# Fitting an antibody to a Moraxella RES domain protein

One glutamate stands out on this RES domain-containing protein from Moraxella: the starting antibody Fv holds it through backbone hydrogen bonds. All structures and binding outcomes here are computed, not measured.

Target: MKGIHATIAYHAKNINKNGFIVPQENSGKAGRGLYFWNYESNRKNALELSKQWWDFALNKANLYDKNQDCSLVQYDCEIHIPEQELLDFVGDIALYEAFLDAYPIGLYDEATYGAKLDDFINVLERISDQQFSVCRMNLSVPNLRKVPFANAFPAFIIKKPIDIFIKECLNS

Starting design: VH: EVQLVESGGGLVQPGGSLRLSCAASGFTSGFPPMSWVRQAPGKGLEWVANINQVLNKIYYLDSLKGRFTISRDNAKNSLYLQMNSLRAEDTAVYYCARDGSRQGGVFEPWGQGTLVTVSS VL: DIQMTQSPSSLSASVGDRVTITCRASQGIYRFVAWYQQKPGKAPKLLLYAASTLQSGVPSRFSGSGSGTDFTLTISSLQPEDFATYYCQQYSKYPLTFGQGTKVEIK

Predicted starting complex, target first:
């Protein structure tokens, strides 16, 4: 699977030195993990999505310390996993509907759905005796108005330590 | 200890049907994915089908899709393979196996197998 | 579908010999290869997975290597109980596929 991860130059220094570290805490809308915009052939679109997310995180959500170097850094990466270790909420509508059956839309605080997803995955792992290293999910970039028929795009979220191959590091 | 015991093998004519069973015991976790793997006499191993009941996912070898049906009864802790429109090339020992070394797709443990013979 | 091609189809060896069996995938599977040992009239037994990770209870004379498309099973010093047929198997994608097998016979 191929994907683009965007961050700030301050955090990129550690990634360049030590590699990626999978977060142990809730890190975004789809819960704990490392977030990548998934692409097959359209790398340009994934780069643009990651740039728009970085801009939102920096200028609207104030998620970065502005005393640090907040310059955009993008990582074009490739990962390899067995097909059985992927939870594909994009390609598997039954899996997506099973999540919504457990956590219906409108019944919970929007900010808690990432943790709900992690709880759902933990239950699946226990009752199937499996490990799911990657979750694929449609995610949105808040306030992006450039695609009138789609506001969510494929991403993959790395939930467990796996090998991440950096194909290219792009500085702005 | 996890134990798998296949049954239901035997002699059947071409075009006939047969249902294989796999009784599982000793699982400490709920309902792990299970596979059927077959081996024709003197030949190699061939994966047949997989069921992940928790994720509601079933995979088949393409050439067998439509003739073979994998299913599971969690209350009986049993795995089944319904084989219809049987052909001579389906003659094999059929193994059930747990499909999970935590990475999925790796078979451990295996049952001892049950022989299916398709012959006029 | 990913085809797995084993080499050789059979070999003759003596106790104490170093035995090497190769397996080639028709496309990249990273490290998602398992190896099995099967004795006549018995179910296969898992030896290795993830190309090189030894299954619990398997003797250390068994080792594996490879990444991408080319994989190797090595038995460092063949023992009498190692005369069997060996299979590689990929688990990168469905359908799951096995190599044709390699029969290791006493010389």
């Amino acid at each position: 699977m191929k994907g683009i991860h965007a961050t700030i130059a301050y955090h990129a220094k550690n990634i360049n030195k030590n590699g990626f570290i999978v977060p142990q805490e809730n890190s975004g809308k789809a819960g704990r993990g490392l977030y990548f915009w998934n692409y097959e052939s359209n790398r340009k679109n994934a780069l643009e999505l990651s740039k728009q997310w970085w801009d939102f995180a920096l200028n609207k959500a104030n998620l970065y310390d502005k005393n640090q170097d907040c310059s955009l850094v993008q990582y074009d990466c490739e990962i390899h996993i067995p097909e059985q270790e992927l939870l594909d909420f994009v390609g598997d509508i039954a899996l997506y509907e099973a999540f919504l059956d457990a956590y219906p839309i409108g019944l919970y605080d929007e900010a808690t759905y990432g943790a709900k997803l992690d709880d759902f995955i933990n239950v699946l792992e226990r009752i199937s005796d499996q490990q799911f290293s990657v979750c694929r999910m449609n995610l949105s970039v808040p306030n992006l108005r450039k695609v009138p028929f789609a506001n969510a795009f494929p991403a993959f979220i790395i939930k467990k330590p796996i090998d991440i191959f950096i194909k290219e590091c792009l500085n702005s | 200890e996890v134990q798998l015991v296949e049954s239901g093998g035997g002699l059947v004519q071409p075009g006939g049907s047969l249902r294989l069973s796999c009784a599982a015991s000793g699982f400490t976790s709920g309902f792990p994915p299970m596979s059927w793997v077959r081996q024709a006499p003197g030949k190699g191993l061939e994966w047949v089908a997989n069921i992940n009941q928790v994720l509601n996912k079933i995979y088949y070898l393409d050439s067998l899709k439509g003739r073979f049906t994998i299913s599971r009864d969690n209350a009986k802790n049993s795995l089944y393979l319904q084989m219809n429109s049987l052909r001579a090339e389906d003659t094999a020992v059929y193994y059930c196996a747990r499909d999970g070394s935590r990475q999925g797709g790796v078979f451990e443990p295996w049952g001892q197998g049950t022989l299916v013979t398709v012959s006029s | 579908d990913i085809q797995m091609t084993q080499s050789p189809s059979s070999l003759s060896a003596s106790v104490g010999d170093r035995v090497t069996i190769t397996c080639r995938a028709s496309q990249g599977i990273y490290r998602f290869v398992a190896w099995y040992q099967q004795k006549p009239g018995k179910a296969p037994k898992l030896l290795l997975y993830a190309a090189s990770t030894l299954q619990s209870g398997v003797p250390s004379r068994f080792s594996g290597s490879g990444s991408g498309t080319d994989f190797t099973l090595t038995i460092s010093s063949l023992q009498p109980e190692d005369f069997a047929t060996y299979y590689c198997q990929q688990y990168s994608k469905y359908p799951l596929t096995f190599g044709q097998g390699t029969k290791v016979e006493i010389k």

Binder residues are marked HC (heavy chain) or LC (light chain) and numbered sequentially along each chain; unmarked residues are the target's. Each step modifies the reference, the best design so far.

## Step 1: HC Tyr59 to Glu, LC Tyr30 to Phe, LC Ser92 to Ala

Problem: Should I expect these substitutions to boost binding?

Solution: No, expect a decline. In CDR-L1, LC Phe30 keeps the ring contacts but lacks the hydroxyl that bonds to Asp163. HC Glu59 brings negative charge near Glu83. Either could cost affinity, while LC Ala92 preserves its backbone bond to Glu83.

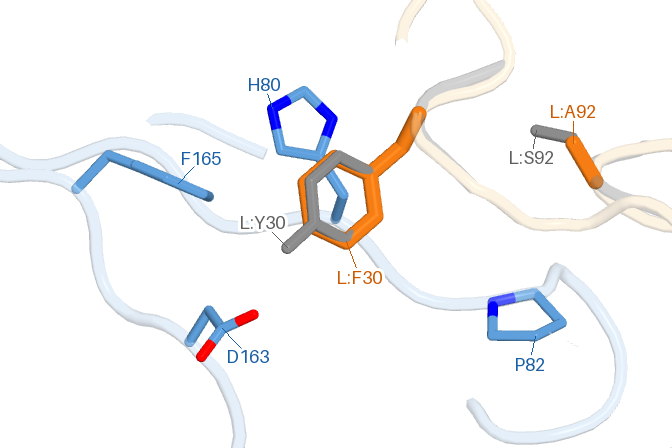
LC Tyr30 to Phe and LC Ser92 to Ala near His80, Pro82, Asp163 and Phe165, with old side chains gray, new ones orange and target residues blue. Throughout, dashed lines are the polar contacts of just the one model drawn; the description keeps to bonds found in a majority of the models.

## Step 2: HC Asn52 to Leu, LC Tyr91 to Asp

Problem: Would this variant hurt the binder's grip?

Solution: Yes, predicted binding weakens sharply, and no reliable complex emerges. Leucine cannot reproduce the hydrogen bond from HC Asn52, in CDR-H2, to Gln130. Charged aspartate probably replaces LC Tyr91 poorly against nonpolar Pro82.

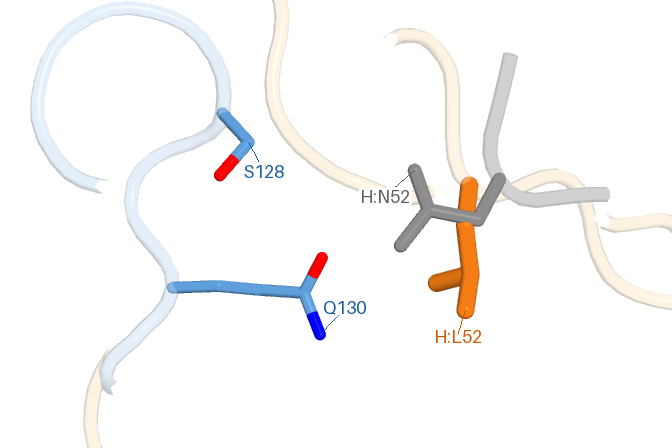
HC Asn52 to Leu near Ser128 and Gln130.

## Step 3: HC Asn52 to Tyr, LC Tyr91 to Met, LC Tyr94 to Phe

Problem: Is this variant predicted to strengthen or weaken binding?

Solution: Predicted to weaken it greatly, leaving its placement uncertain. The original residues contact Gln130, Pro82 and the Glu83–Gln84 pair, respectively. As in step 2, HC Asn52 and LC Tyr91 change together, so their effects cannot be separated.

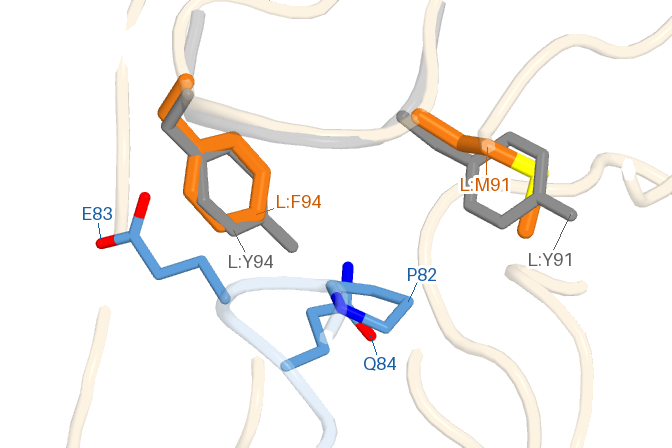
LC Tyr94 to Phe and LC Tyr91 to Met, overlaid on the reference pose near Pro82, Glu83 and Gln84.

## Step 4: HC Gly30 to Asp, HC Gly104 to Ser

Problem: Is this variant likely to gain or lose affinity?

Solution: Likely neither. Both glycines only graze the target. HC Asp30 adds a backbone bond to Ile127, and HC Ser104, in CDR-H3, bonds to Glu85 and Gln130. Losses elsewhere, including the HC Lys57 salt bridge to Asp92, may cancel these gains.

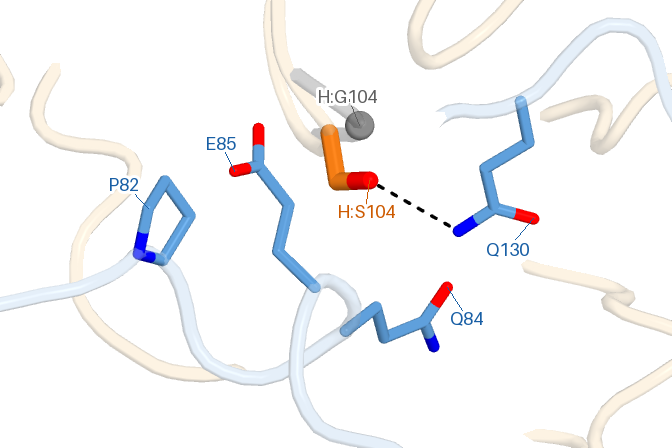
HC Gly104 to Ser near Pro82, Gln84, Glu85 and Gln130.

## Step 5: HC Gly104 to Tyr, LC Phe32 to Tyr, LC Tyr94 to Phe

Problem: Should I expect a boost in binding?

Solution: No, expect little change. HC Tyr104 lies against Gln84 and Gln130, and LC Tyr32 adds a hydrogen bond to the His80 backbone. But LC Phe94 and HC Asp99 lose their bonds to Gln84, and HC Asn52 its bond to Gln130, suggesting an even trade.

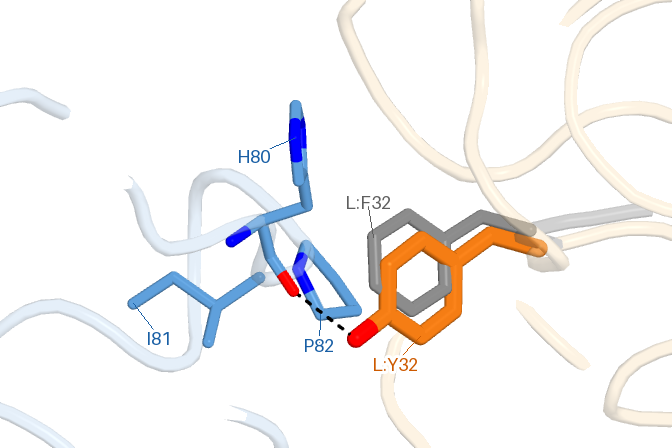
LC Phe32 to Tyr near His80, Ile81 and Pro82.

## Step 6: LC Tyr30 to Arg, LC Tyr91 to Leu, LC Tyr94 to Leu

Problem: Would these substitutions loosen the grip?

Solution: Yes, severely, according to the prediction. LC Arg30 bonds to His80 but leaves Asp163 and Phe165. In CDR-L3, LC Leu91 still meets Pro82, while LC Leu94 loses Gln84. Broad aromatic rings seem to cover this surface better.

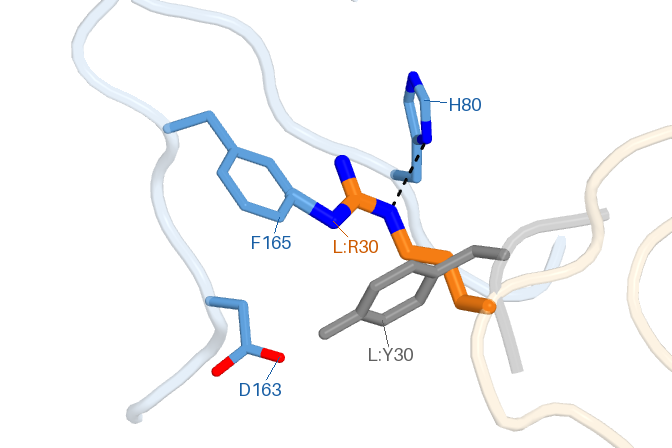
LC Tyr30 to Arg near His80, Asp163 and Phe165.

## Step 7: HC Pro32 to Ala, HC Gln103 to Glu

Problem: Is binding predicted to strengthen or weaken?

Solution: Predicted to weaken substantially, with no dependable docking. Both original residues only skim the target, so contacts explain little. The proline may shape CDR-H1, and the new glutamate may repel Glu85.

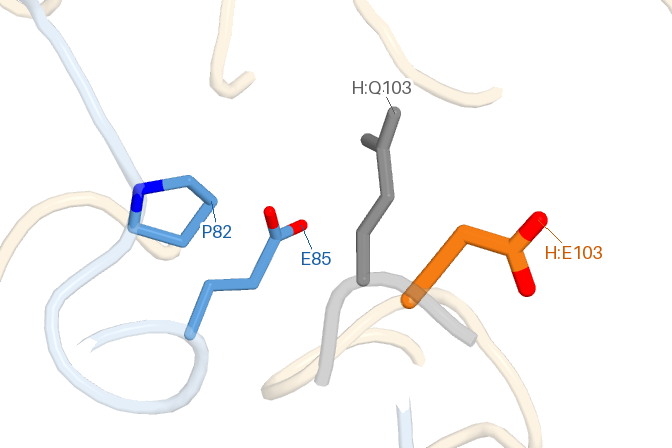
HC Gln103 to Glu, overlaid on the reference pose near Pro82 and Glu85.

## Step 8: HC Gly30 to Asp, LC Phe32 to Pro

Problem: Is affinity likely to rise or fall?

Solution: Likely to fall. HC Asp30 again bonds to the Ile127 backbone. LC Pro32 reaches only Pro82, whereas phenylalanine also covers His80 and Ile81. Since HC Asp30 appears in the neutral step 4, the lost ring is the likelier cause.

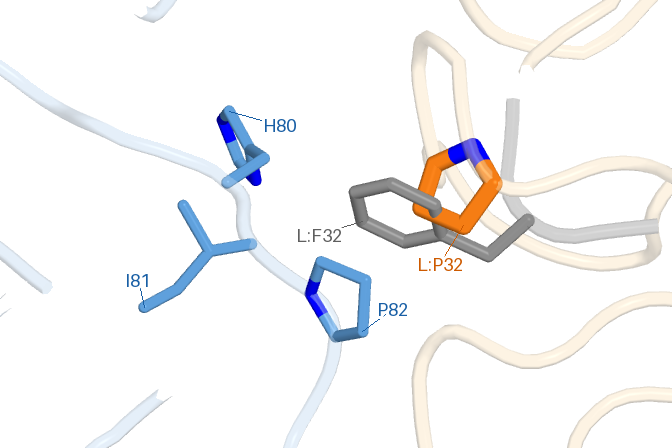
LC Phe32 to Pro near His80, Ile81 and Pro82.

## Step 9: HC Arg102 to Tyr, HC Gln103 to Asn, LC Tyr94 to Asn

Problem: Should I expect this trio to boost binding?

Solution: No, expect a steep decline, with no trustworthy bound arrangement. The original HC residues make little contact. Asparagine probably cannot match the ring of LC Tyr94 across Glu83 and Gln84, though CDR-H3 may also be disturbed.

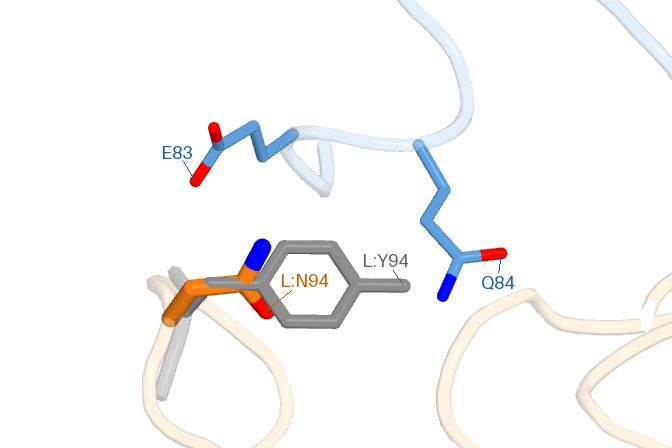
LC Tyr94 to Asn, overlaid on the reference pose near Glu83 and Gln84.

## Step 10: HC Tyr59 to Gln, LC Ser92 to Trp

Problem: Would this pair hurt the grip?

Solution: Yes, modelled binding weakens. HC Gln59 stays peripheral, like the tyrosine. LC Trp92 keeps its backbone bond and spreads over His80, Ile81 and Pro82, but LC Tyr30 loses Phe165 and its Asp163 bond. The bulky indole may crowd its neighbor.

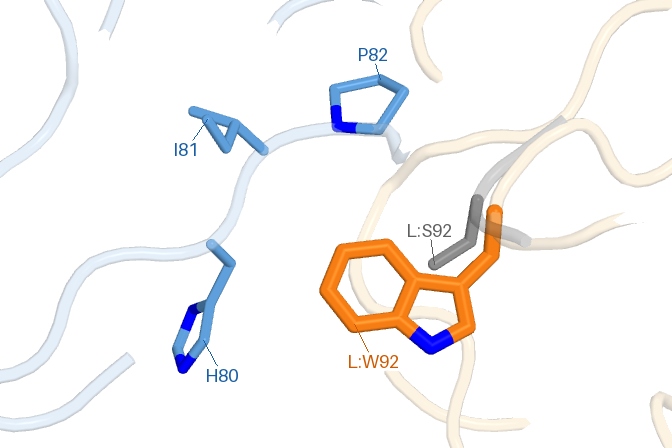
LC Ser92 to Trp near His80, Ile81 and Pro82.

## Step 11: HC Gly30 to Ser, HC Asp99 to Ser

Problem: Is this variant predicted to strengthen or weaken binding?

Solution: Predicted to strengthen it, and it becomes the reference. HC Ser30 bonds to the Ile127 backbone through both its own backbone and its hydroxyl. HC Ser99 reaches Gln84 through its backbone instead of a side chain, and removes a negative charge near an acidic surface. Either substitution could be responsible.

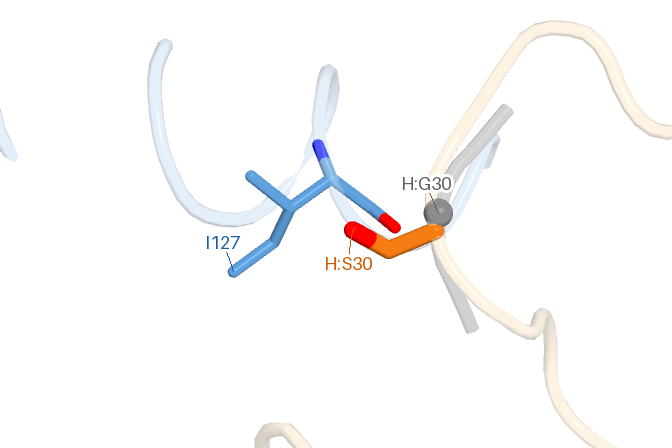
HC Gly30 to Ser near Ile127.

## Step 12: HC Gly104 to Tyr, LC Tyr30 to Phe

Problem: Is this pair likely to gain or lose affinity?

Solution: Likely to lose a great deal. HC Tyr104 gains contact with Gln84, Glu85, Gln130 and Phe132, but LC Phe30 loses Asp163 entirely. Alongside steps 1 and 5, this casts suspicion on the missing hydroxyl, though contacts hardly explain so large a drop.

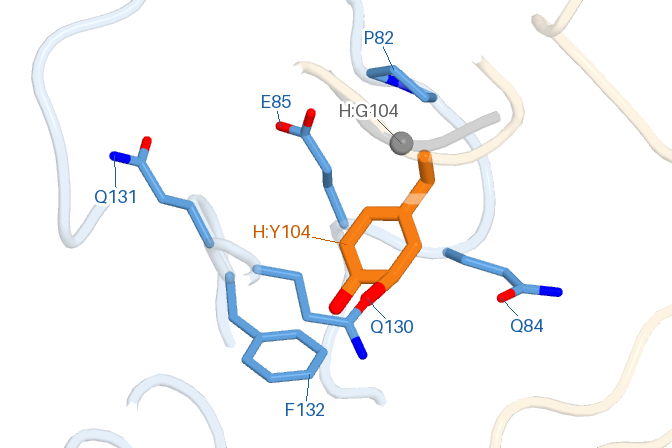
HC Gly104 to Tyr near Gln84, Glu85, Gln130 and Phe132.

## Step 13: HC Ser30 to Ile, HC Phe31 to Tyr, LC Tyr94 to Trp

Problem: Should I expect these substitutions to boost binding?

Solution: Yes, a boost is likely, making this the new reference. HC Ile30 trades hydrogen bonds for nonpolar contact with Ile127, while HC Tyr31 supplies the backbone bond. LC Trp94 gives up a hydrogen bond to Gln84 but rests against both it and Glu83, which LC Lys93 now also meets. Better surface coverage plausibly helps, though no substitution is isolated.

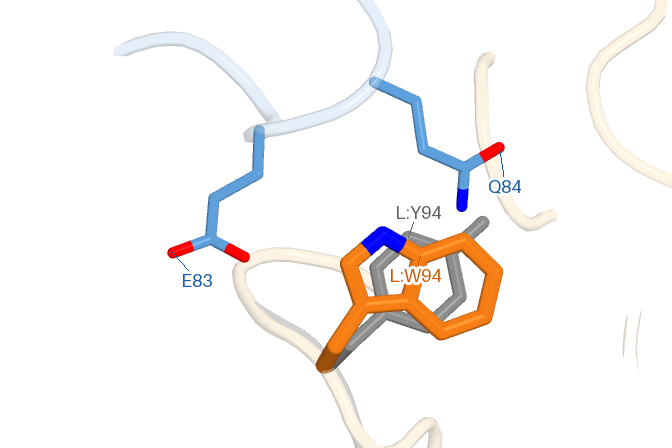
LC Tyr94 to Trp near Glu83 and Gln84.

## Step 14: HC Pro32 to Asn, HC Leu55 to Val, HC Gln103 to Tyr

Problem: Would this variant hurt the grip?

Solution: Yes, the predicted loss is large. HC Asn32 bonds to the Ser128 backbone and HC Tyr103 remains marginal, but the shorter HC Val55 keeps only Phe132, missing Leu87. The HC Tyr31 backbone bond and the HC Arg98 salt bridge to Asp129 also vanish, perhaps because the loops shift.

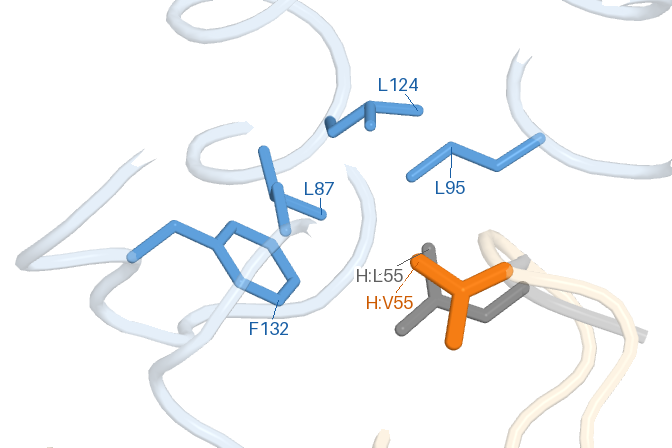
HC Leu55 to Val near Leu87, Leu95, Leu124 and Phe132.

## Step 15: HC Pro32 to Phe, HC Gly100 to Gln, HC Arg102 to Tyr

Problem: Is binding predicted to strengthen or weaken?

Solution: Predicted to weaken drastically, with no convincing complex. The original residues make at most glancing contact, which explains little. Replacing proline and glycine may distort CDR-H1 and CDR-H3.

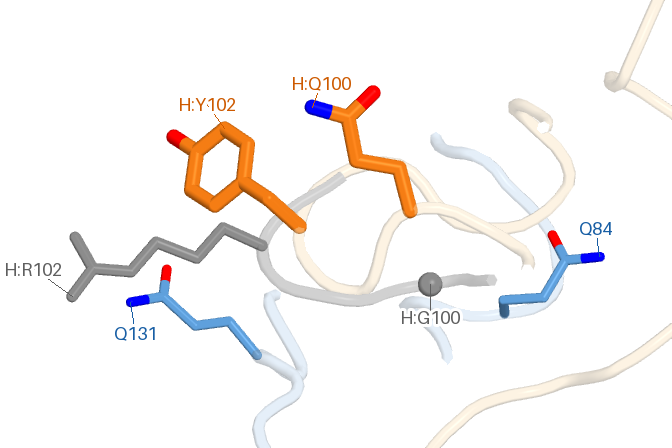
HC Arg102 to Tyr and HC Gly100 to Gln, overlaid on the reference pose near Gln84 and Gln131.

## The final design

The best design comes from step 13 and carries HC Ile30, HC Tyr31, HC Ser99 and LC Trp94. It is predicted to bind far better than the start, with a confidently modelled interface.

Final design: VH: EVQLVESGGGLVQPGGSLRLSCAASGFTSIYPPMSWVRQAPGKGLEWVANINQVLNKIYYLDSLKGRFTISRDNAKNSLYLQMNSLRAEDTAVYYCARSGSRQGGVFEPWGQGTLVTVSS VL: DIQMTQSPSSLSASVGDRVTITCRASQGIYRFVAWYQQKPGKAPKLLLYAASTLQSGVPSRFSGSGSGTDFTLTISSLQPEDFATYYCQQYSKWPLTFGQGTKVEIK

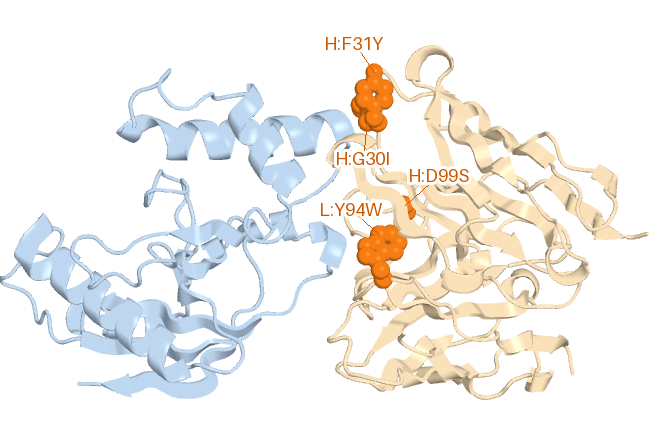
The final complex, with the target pale blue, the binder pale orange and side chains that differ from the start as orange spheres.

## What this target wants

The predictions favor aromatic coverage from His80 to Gln84: rings at LC 32 and LC 91, tryptophan at LC 94, and LC Tyr30 with its hydroxyl on Asp163. A small LC 92 can bond to Glu83 without crowding.

They also favor nonpolar HC Ile30 and HC Val54 against Ile127, a backbone bond there from HC Tyr31, and HC Leu55 reaching Leu87 and Phe132. HC Asn52 offers Gln130 a polar partner, while positive HC Lys57 and HC Arg98 pair with Asp92 and Asp129.

On the evidence of these combined substitutions, the predictions discourage new negative charge near Glu83 or Glu85, removing LC rings, and replacing HC Pro32, HC Arg102 or HC Gln103, however little those three touch the target.